Designing a minibinder against a manganese transport regulator

The target is the manganese transport regulator of a Candidatus Bathyarchaeota archaeon.

Target sequence: MKISPAIEEFLEAIYKLQKENGSAKTTKLAKSLNVALGTVTNTIEKLERLNLIIHTAYKGIKLTKKGEAIALSVIRRHRLSERLLTDFLCLEWDEVHEKACLIEHGISDEVASLIEKKLNYPKTCPHGNPIPTQDGQIEEEKELTLLTELKPQEKFTIVKITEEKGDLLKHLKKHHLIPGASAEVKFLNDLILINVNGETCCLTRQIASKIWVKKL

Starting binder sequence: QELSEEDLEELDRMFRAIRLLFELLMRKNGKNGGSGSFADLLNDPDFQSLLEILSAMVEHFVRRNFDRDDDQ

This is the structural model for those sequences.
Amino acid sequence: MKISPAIEEFLEAIYKLQKENGSAKTTKLAKSLNVALGTVTNTIEKLERLNLIIHTAYKGIKLTKKGEAIALSVIRRHRLSERLLTDFLCLEWDEVHEKACLIEHGISDEVASLIEKKLNYPKTCPHGNPIPTQDGQIEEEKELTLLTELKPQEKFTIVKITEEKGDLLKHLKKHHLIPGASAEVKFLNDLILINVNGETCCLTRQIASKIWVKKL
Amino acid sequence: QELSEEDLEELDRMFRAIRLLFELLMRKNGKNGGSGSFADLLNDPDFQSLLEILSAMVEHFVRRNFDRDDDQ
Repeated sequence: MKISPAIEEFLEAIYKLQKENGSAKTTKLAKSLNVALGTVTNTIEKLERLNLIIHTAYKGIKLTKKGEAIALSVIRRHRLSERLLTDFLCLEWDEVHEKACLIEHGISDEVASLIEKKLNYPKTCPHGNPIPTQDGQIEEEKELTLLTELKPQEKFTIVKITEEKGDLLKHLKKHHLIPGASAEVKFLNDLILINVNGETCCLTRQIASKIWVKKL
Repeated sequence: QELSEEDLEELDRMFRAIRLLFELLMRKNGKNGGSGSFADLLNDPDFQSLLEILSAMVEHFVRRNFDRDDDQ
């Protein structure tokens, strides 16, 4: 059975929401995918018939093992495409996510494995997010803390950024907030001030809640 | 023999991806100080790897849709 790009996008979105919140709600899926709620409802009914999700009243939507395998395959193709675009084609962060979305549905899992080999088996995407293995395993870095959970004067290294919007990622890169960078929290209230490379950067808590770090 | 509507959509996605990768390769060649010449592409060590990836995309589609062995 061939899975359409639309179905793949739904499964990927469900996976990400499930990781954040324990389950995916139909309203958040509609917002995340920028589609009408009726479209979400119809697609969820189809996904249930295909045994790709479990939809429980008041608990939301979760992937089955079969659905998770497909979602991880999509994520793997996306993150390998991002590496291809940055490592071979030298794209900047403002274009990488959008172009990777265009490529991921046009490549097979076999081609994705060739890309992985040609890139010398990268472990993470350009933003530090782990690339699932071909057999559907993800190696998450342990002992990560959200930037929003640090205290003033704590020093840290950025490990991964889960934000996907190209403009925001370009802004973070402009201020040297990239995986591997070291920085220090100066102020942590409604806004977060950090010092990186001797310069002060101001972040909203929303943006900072997408930045995962290791304390130094 | 005949491609389904779903197979035609898959073919379209594959060619859109190939076209995009080729366009970005040509843009990279122009940005790296090359004249956009074929000789400059041949000197890019990643060029051969990208060609292998593009070829594999086409080869996979052909194998899946035309090299099925139901004839046996």

All structures and binding outcomes here are computational estimates, and none has been measured.

If L20S is applied to the starting binder, our first reference, binding is predicted to go down. Binder L20, in helix 1, rests against target K99, L102 and I103, whereas serine only grazes I103. A small polar side chain probably leaves this greasy patch uncovered. The leucine stays.

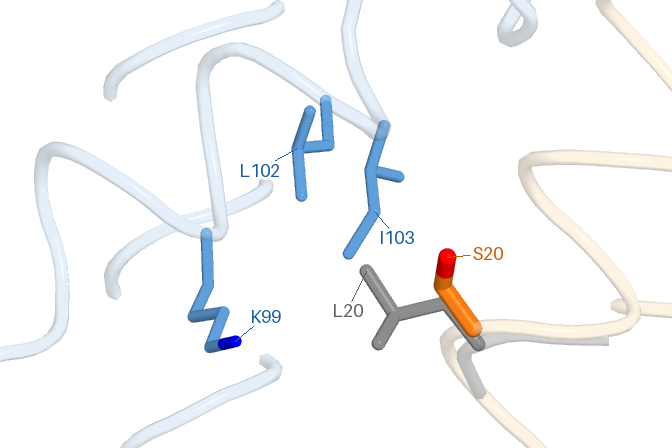
L20S beside target K99, L102 and I103, with the old side chain gray, the new one orange and target residues blue, as in all close-ups. These views use one predicted model apiece and draw its polar contacts as dashes; the description keeps to bonds found in a majority of the models.

Summed up briefly, the prediction for L21K with L25F is far worse. In the reference, binder L21 meets target L84 and I103, and binder L25 meets target L89. The variant cannot be placed reliably. Burying a lysine's charge could be responsible, as could the added ring, and neither change is kept.

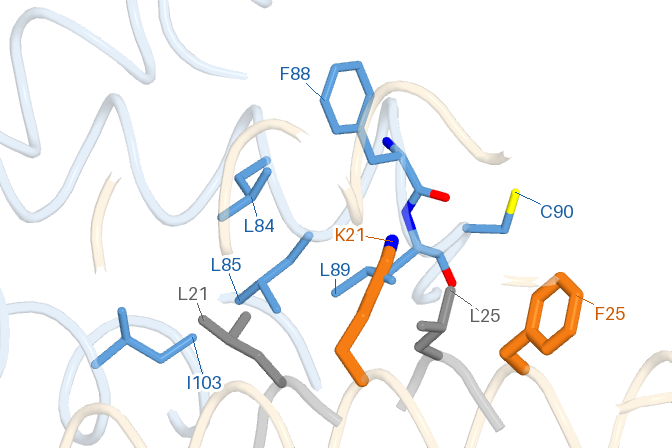
L21K and L25F, overlaid on the earlier design's pose, with target L84, L85, F88, L89, C90 and I103.

Next comes D7E with R13F, predicted to be a neutral change. Binder D7 forms a salt bridge with target K2, which the longer glutamate hardly contacts. Phenylalanine at binder position 13 keeps the arginine's contacts with target P5 and H105 but cannot hydrogen-bond to the H105 backbone. Either these polar links matter little or the effects cancel. The reference stands.

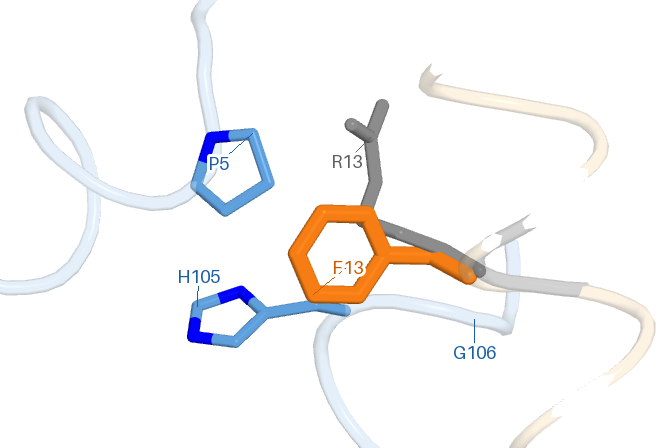
R13F with target P5, H105 and G106.

Consider M57Y. Relative to the reference, predicted affinity is sharply lowered. Binder M57, in helix 3, lies against target I107 and V111, and with tyrosine no dependable complex emerges. A flexible methionine can plausibly fit where a rigid, polar-tipped ring cannot, so M57 remains.

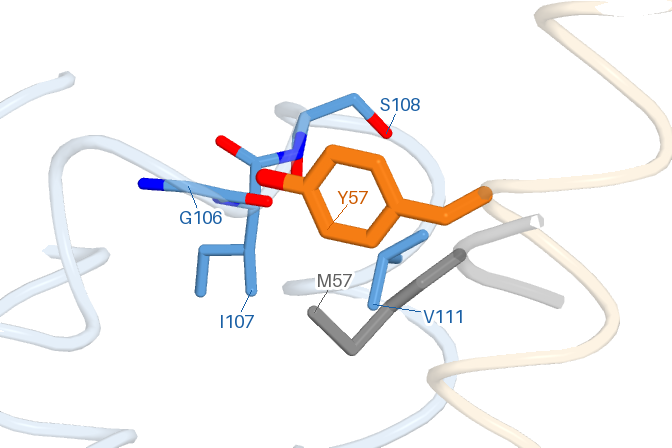
M57Y, overlaid on the earlier design's pose, with target G106, I107, S108 and V111.

The design carrying L20D and E52Y is expected to bind much less strongly than the reference. Its placement is uncertain, so its contacts cannot be read. It puts a charge where binder L20 covered target L102 and I103, and removes the acid that paired binder E52 with target K118. The serine result makes position 20 a suspect, but the changes are not separated. Both are dropped.

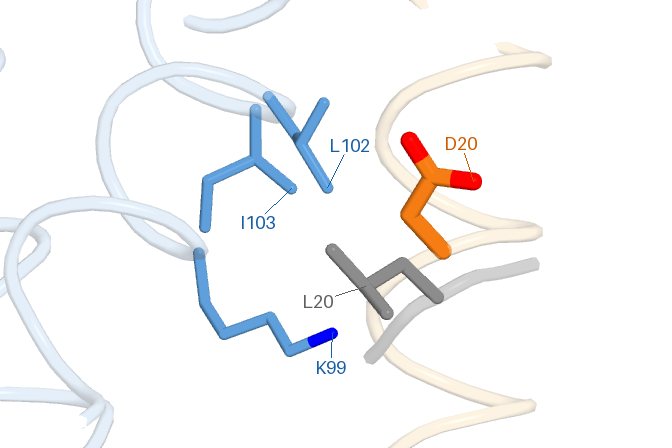
L20D with target K99, L102 and I103.

If A17W is applied, predicted binding falls steeply. Binder A17 sits just within reach of target L102, I103 and G106, which might look like room to fill. With tryptophan, however, the binder finds no reliable position, suggesting that the gap is too narrow. Alanine is retained.

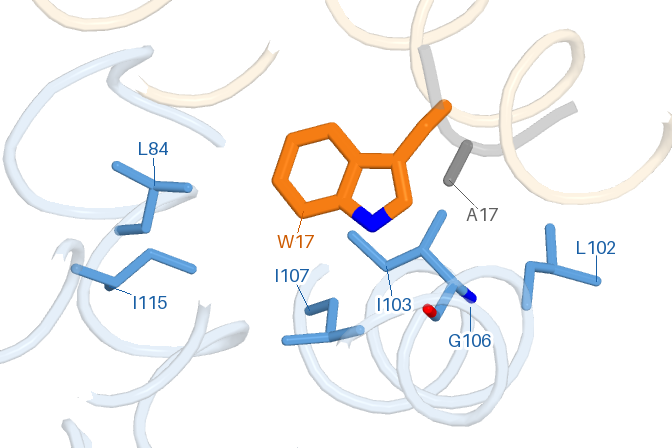
A17W with target L84, L102, I103, G106, I107 and I115.

In a word, the prediction for H60D is better. Binder H60 touches target S108 and hydrogen-bonds to target E110. Aspartate instead hydrogen-bonds to S108 and contacts V111, while binder I53 gains a contact with target K118. These gains apparently outweigh having an acid close to the like charge of E110. This design becomes the reference.

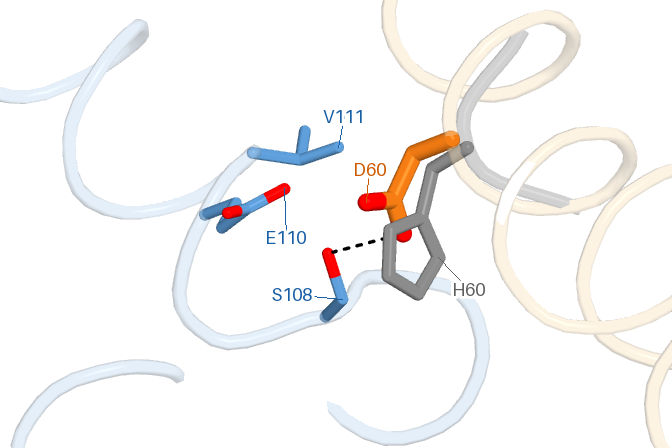
H60D with target S108, E110 and V111.

For A17M, the predicted result is a worse binder. Methionine makes fuller contact than alanine with target L102, I103 and G106, and reaches I107. Yet binder R13 loses its hydrogen bond to target H105, and binder L21 loses touch with target I103. As with tryptophan, extra bulk seems to wedge the surfaces apart, and A17 stays.

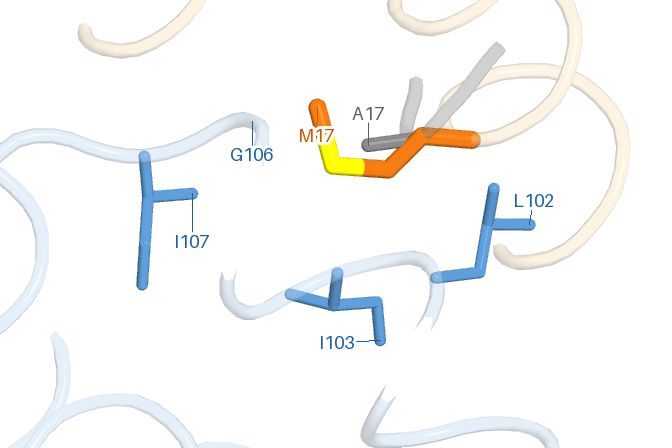
A17M with target L102, I103, G106 and I107.

Consider S49F with N65S. Predicted affinity is lowered. Binder S49 touches target F88, and phenylalanine extends to target K118 as well, but binder E52 and I53 stop packing against that lysine. Meanwhile, serine at binder position 65 gives up a faint contact with target K2. The ring may displace its neighbors, although its effect is not isolated. Neither change is adopted.

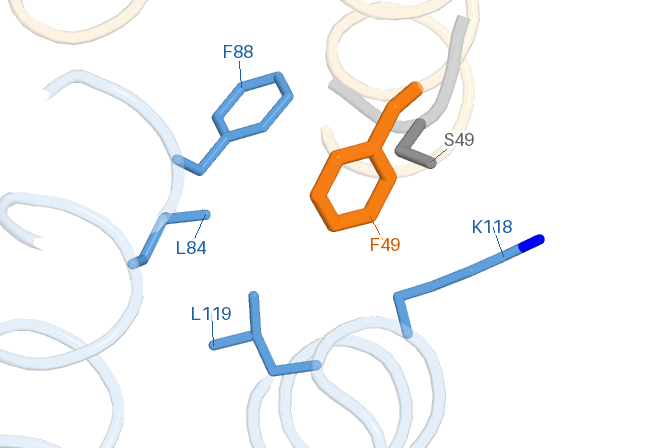
S49F with target L84, F88, K118 and L119.

The design with E10G and N65K is modelled to bind far less strongly than the reference. Binder E10 loses its salt bridge to target K2, and lysine at binder position 65 makes no lasting contact. Glycine may also loosen helix 1, and the added positive charge may be unwelcome near K2. We cannot apportion the loss, and both changes are discarded.

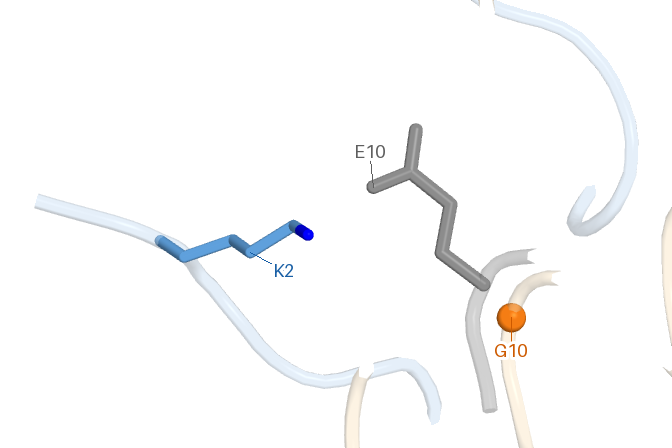
E10G with target K2.

If R19A is applied, binding is predicted to stay about flat. Neither arginine nor alanine at this binder position holds a consistent contact with the target, which probably explains the indifference. The reference keeps R19.

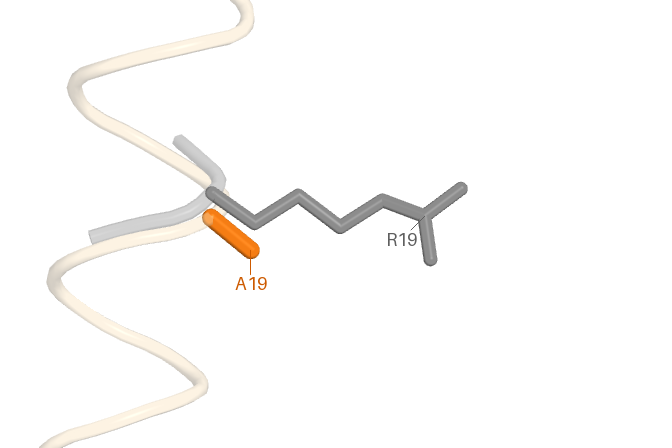
R19A, with no target residue close enough to be drawn.

For L24Y, the short version of the prediction is much worse. Binder L24 lies against target L89 and L91. Tyrosine keeps these and adds L85 and K99, and binder L21 picks up target L89. However, binder R27 loses its salt bridge with target E95, and binder I53 loses target K118. The contacts do not readily explain so large a drop, though the ring may fit poorly among the leucines. L24 is kept.

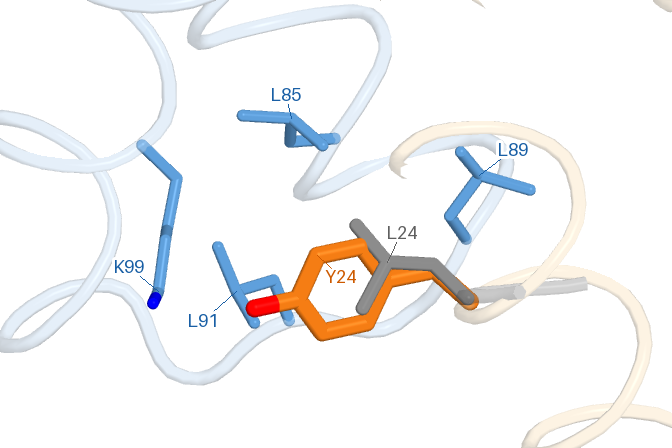
L24Y with target L85, L89, L91 and K99.

The pair K28F and E52W is predicted to give a far worse binder. In the reference, binder K28 hydrogen-bonds to the backbone of target F88 and leans on L89, while binder E52 forms a salt bridge with target K118. The aromatic replacements can reproduce neither polar link, and no trustworthy arrangement is found. Either change could be responsible, and both are set aside.

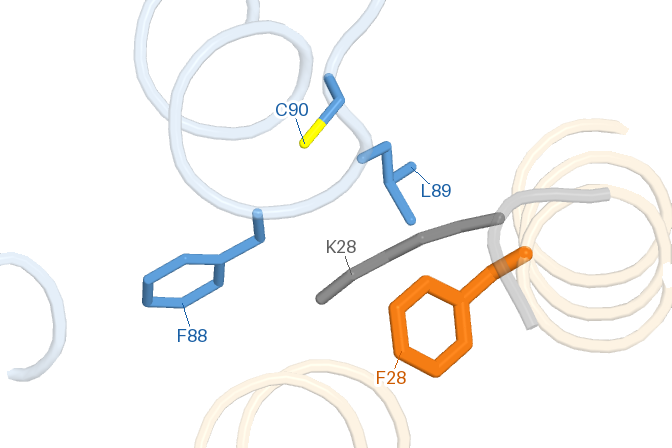
K28F with target F88, L89 and C90.

Consider D60K. Relative to the reference, computed affinity is lowered. The binder's new lysine forms a salt bridge with target E110, but the aspartate's hydrogen bond to S108 and contact with V111 disappear, as does the contact between binder I53 and target K118. Across histidine, aspartate and lysine, a close fit at S108 and V111 seems to matter more than complementing E110. D60 stays.

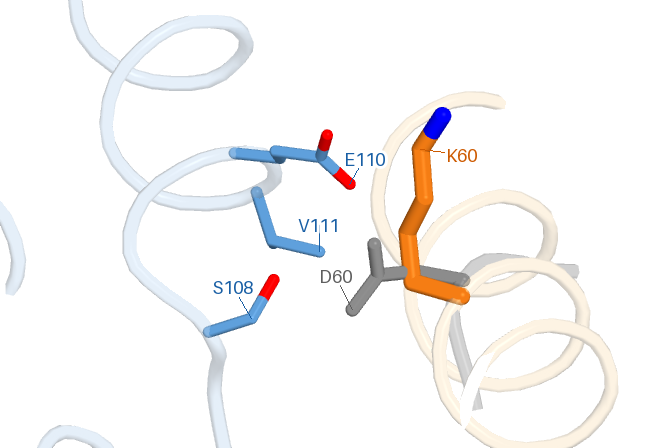
D60K with target S108, E110 and V111.

The L21N variant is expected to bind much less strongly than the reference. Binder L21 rests on target I103, and with asparagine the complex can no longer be modelled with confidence. This change alone suggests that a polar group is poorly tolerated here, consistent with the earlier design containing L21K. The leucine remains.

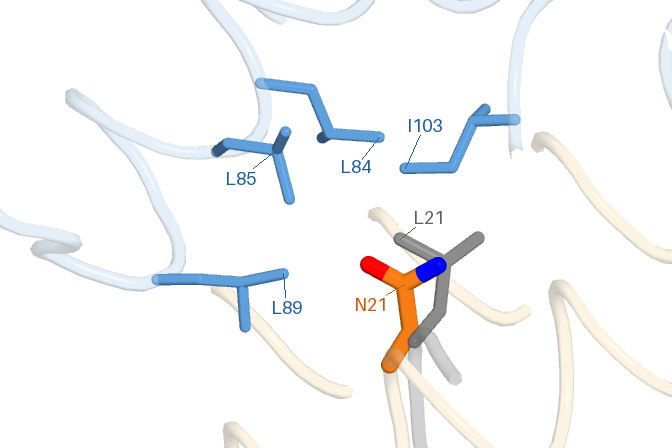
L21N, overlaid on the earlier design's pose, with target L84, L85, L89 and I103.

If L25A and D46N are applied together, predicted binding goes up. Alanine at binder position 25 only brushes target L89, which leucine contacted fully, while asparagine at position 46 settles against target F88, which aspartate scarcely reached in the reference. Binder S49 gains target K118, and binder R27 loses its salt bridge with target E95. Removing a charge near target D87 may help, as may trimming bulk, but neither change can take the credit alone. Both are carried forward.

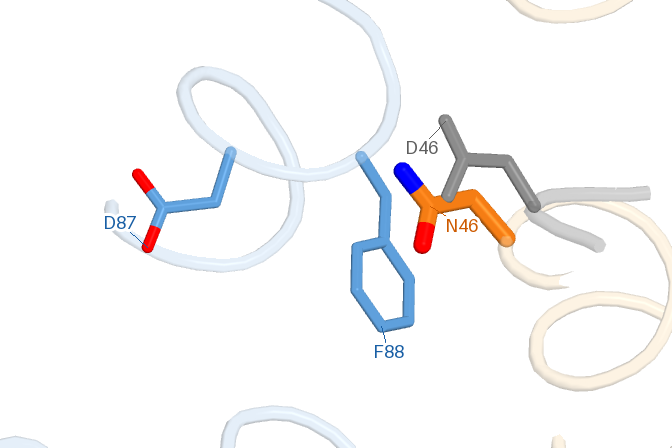
D46N with target D87 and F88.

The best design overall therefore carries L25A, D46N and H60D. It is predicted to bind far better than the starting binder, with a confidently modelled interface.

Final binder sequence: QELSEEDLEELDRMFRAIRLLFELAMRKNGKNGGSGSFADLLNDPNFQSLLEILSAMVEDFVRRNFDRDDDQ

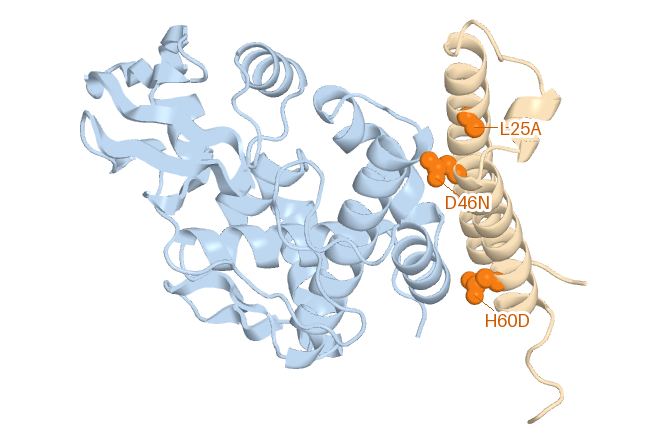
The whole final complex, with the target pale blue, the binder pale orange and side chains that differ from the start as orange spheres.

The predictions favor a binder that covers this target's hydrophobic surface with moderately sized nonpolar side chains. In helix 1, binder L20, L21 and L24 cover target L84, L89, L91, L102 and I103, while position 17 does best as a small alanine. In helix 3, binder M57 meets target I107 and V111, and binder I53, never varied, meets target L114, I115 and K118.

Around this core, the predictions favor aspartate at binder position 60 for target S108, and A25 together with N46 near target L89 and F88. Binder E10, K28 and E52 supply polar links to target K2, the F88 backbone and K118, and seem worth keeping, although they were changed only in pairs. Binder position 19 appears tolerant, as do 7 and 13 when changed together.

The predictions disfavor polar residues at binder positions 20 and 21, added bulk at 17, tyrosine at 24 or 57, and lysine in place of D60. On this target, an extra contact or salt bridge is no guarantee of better predicted binding, especially when neighboring residues lose their hold.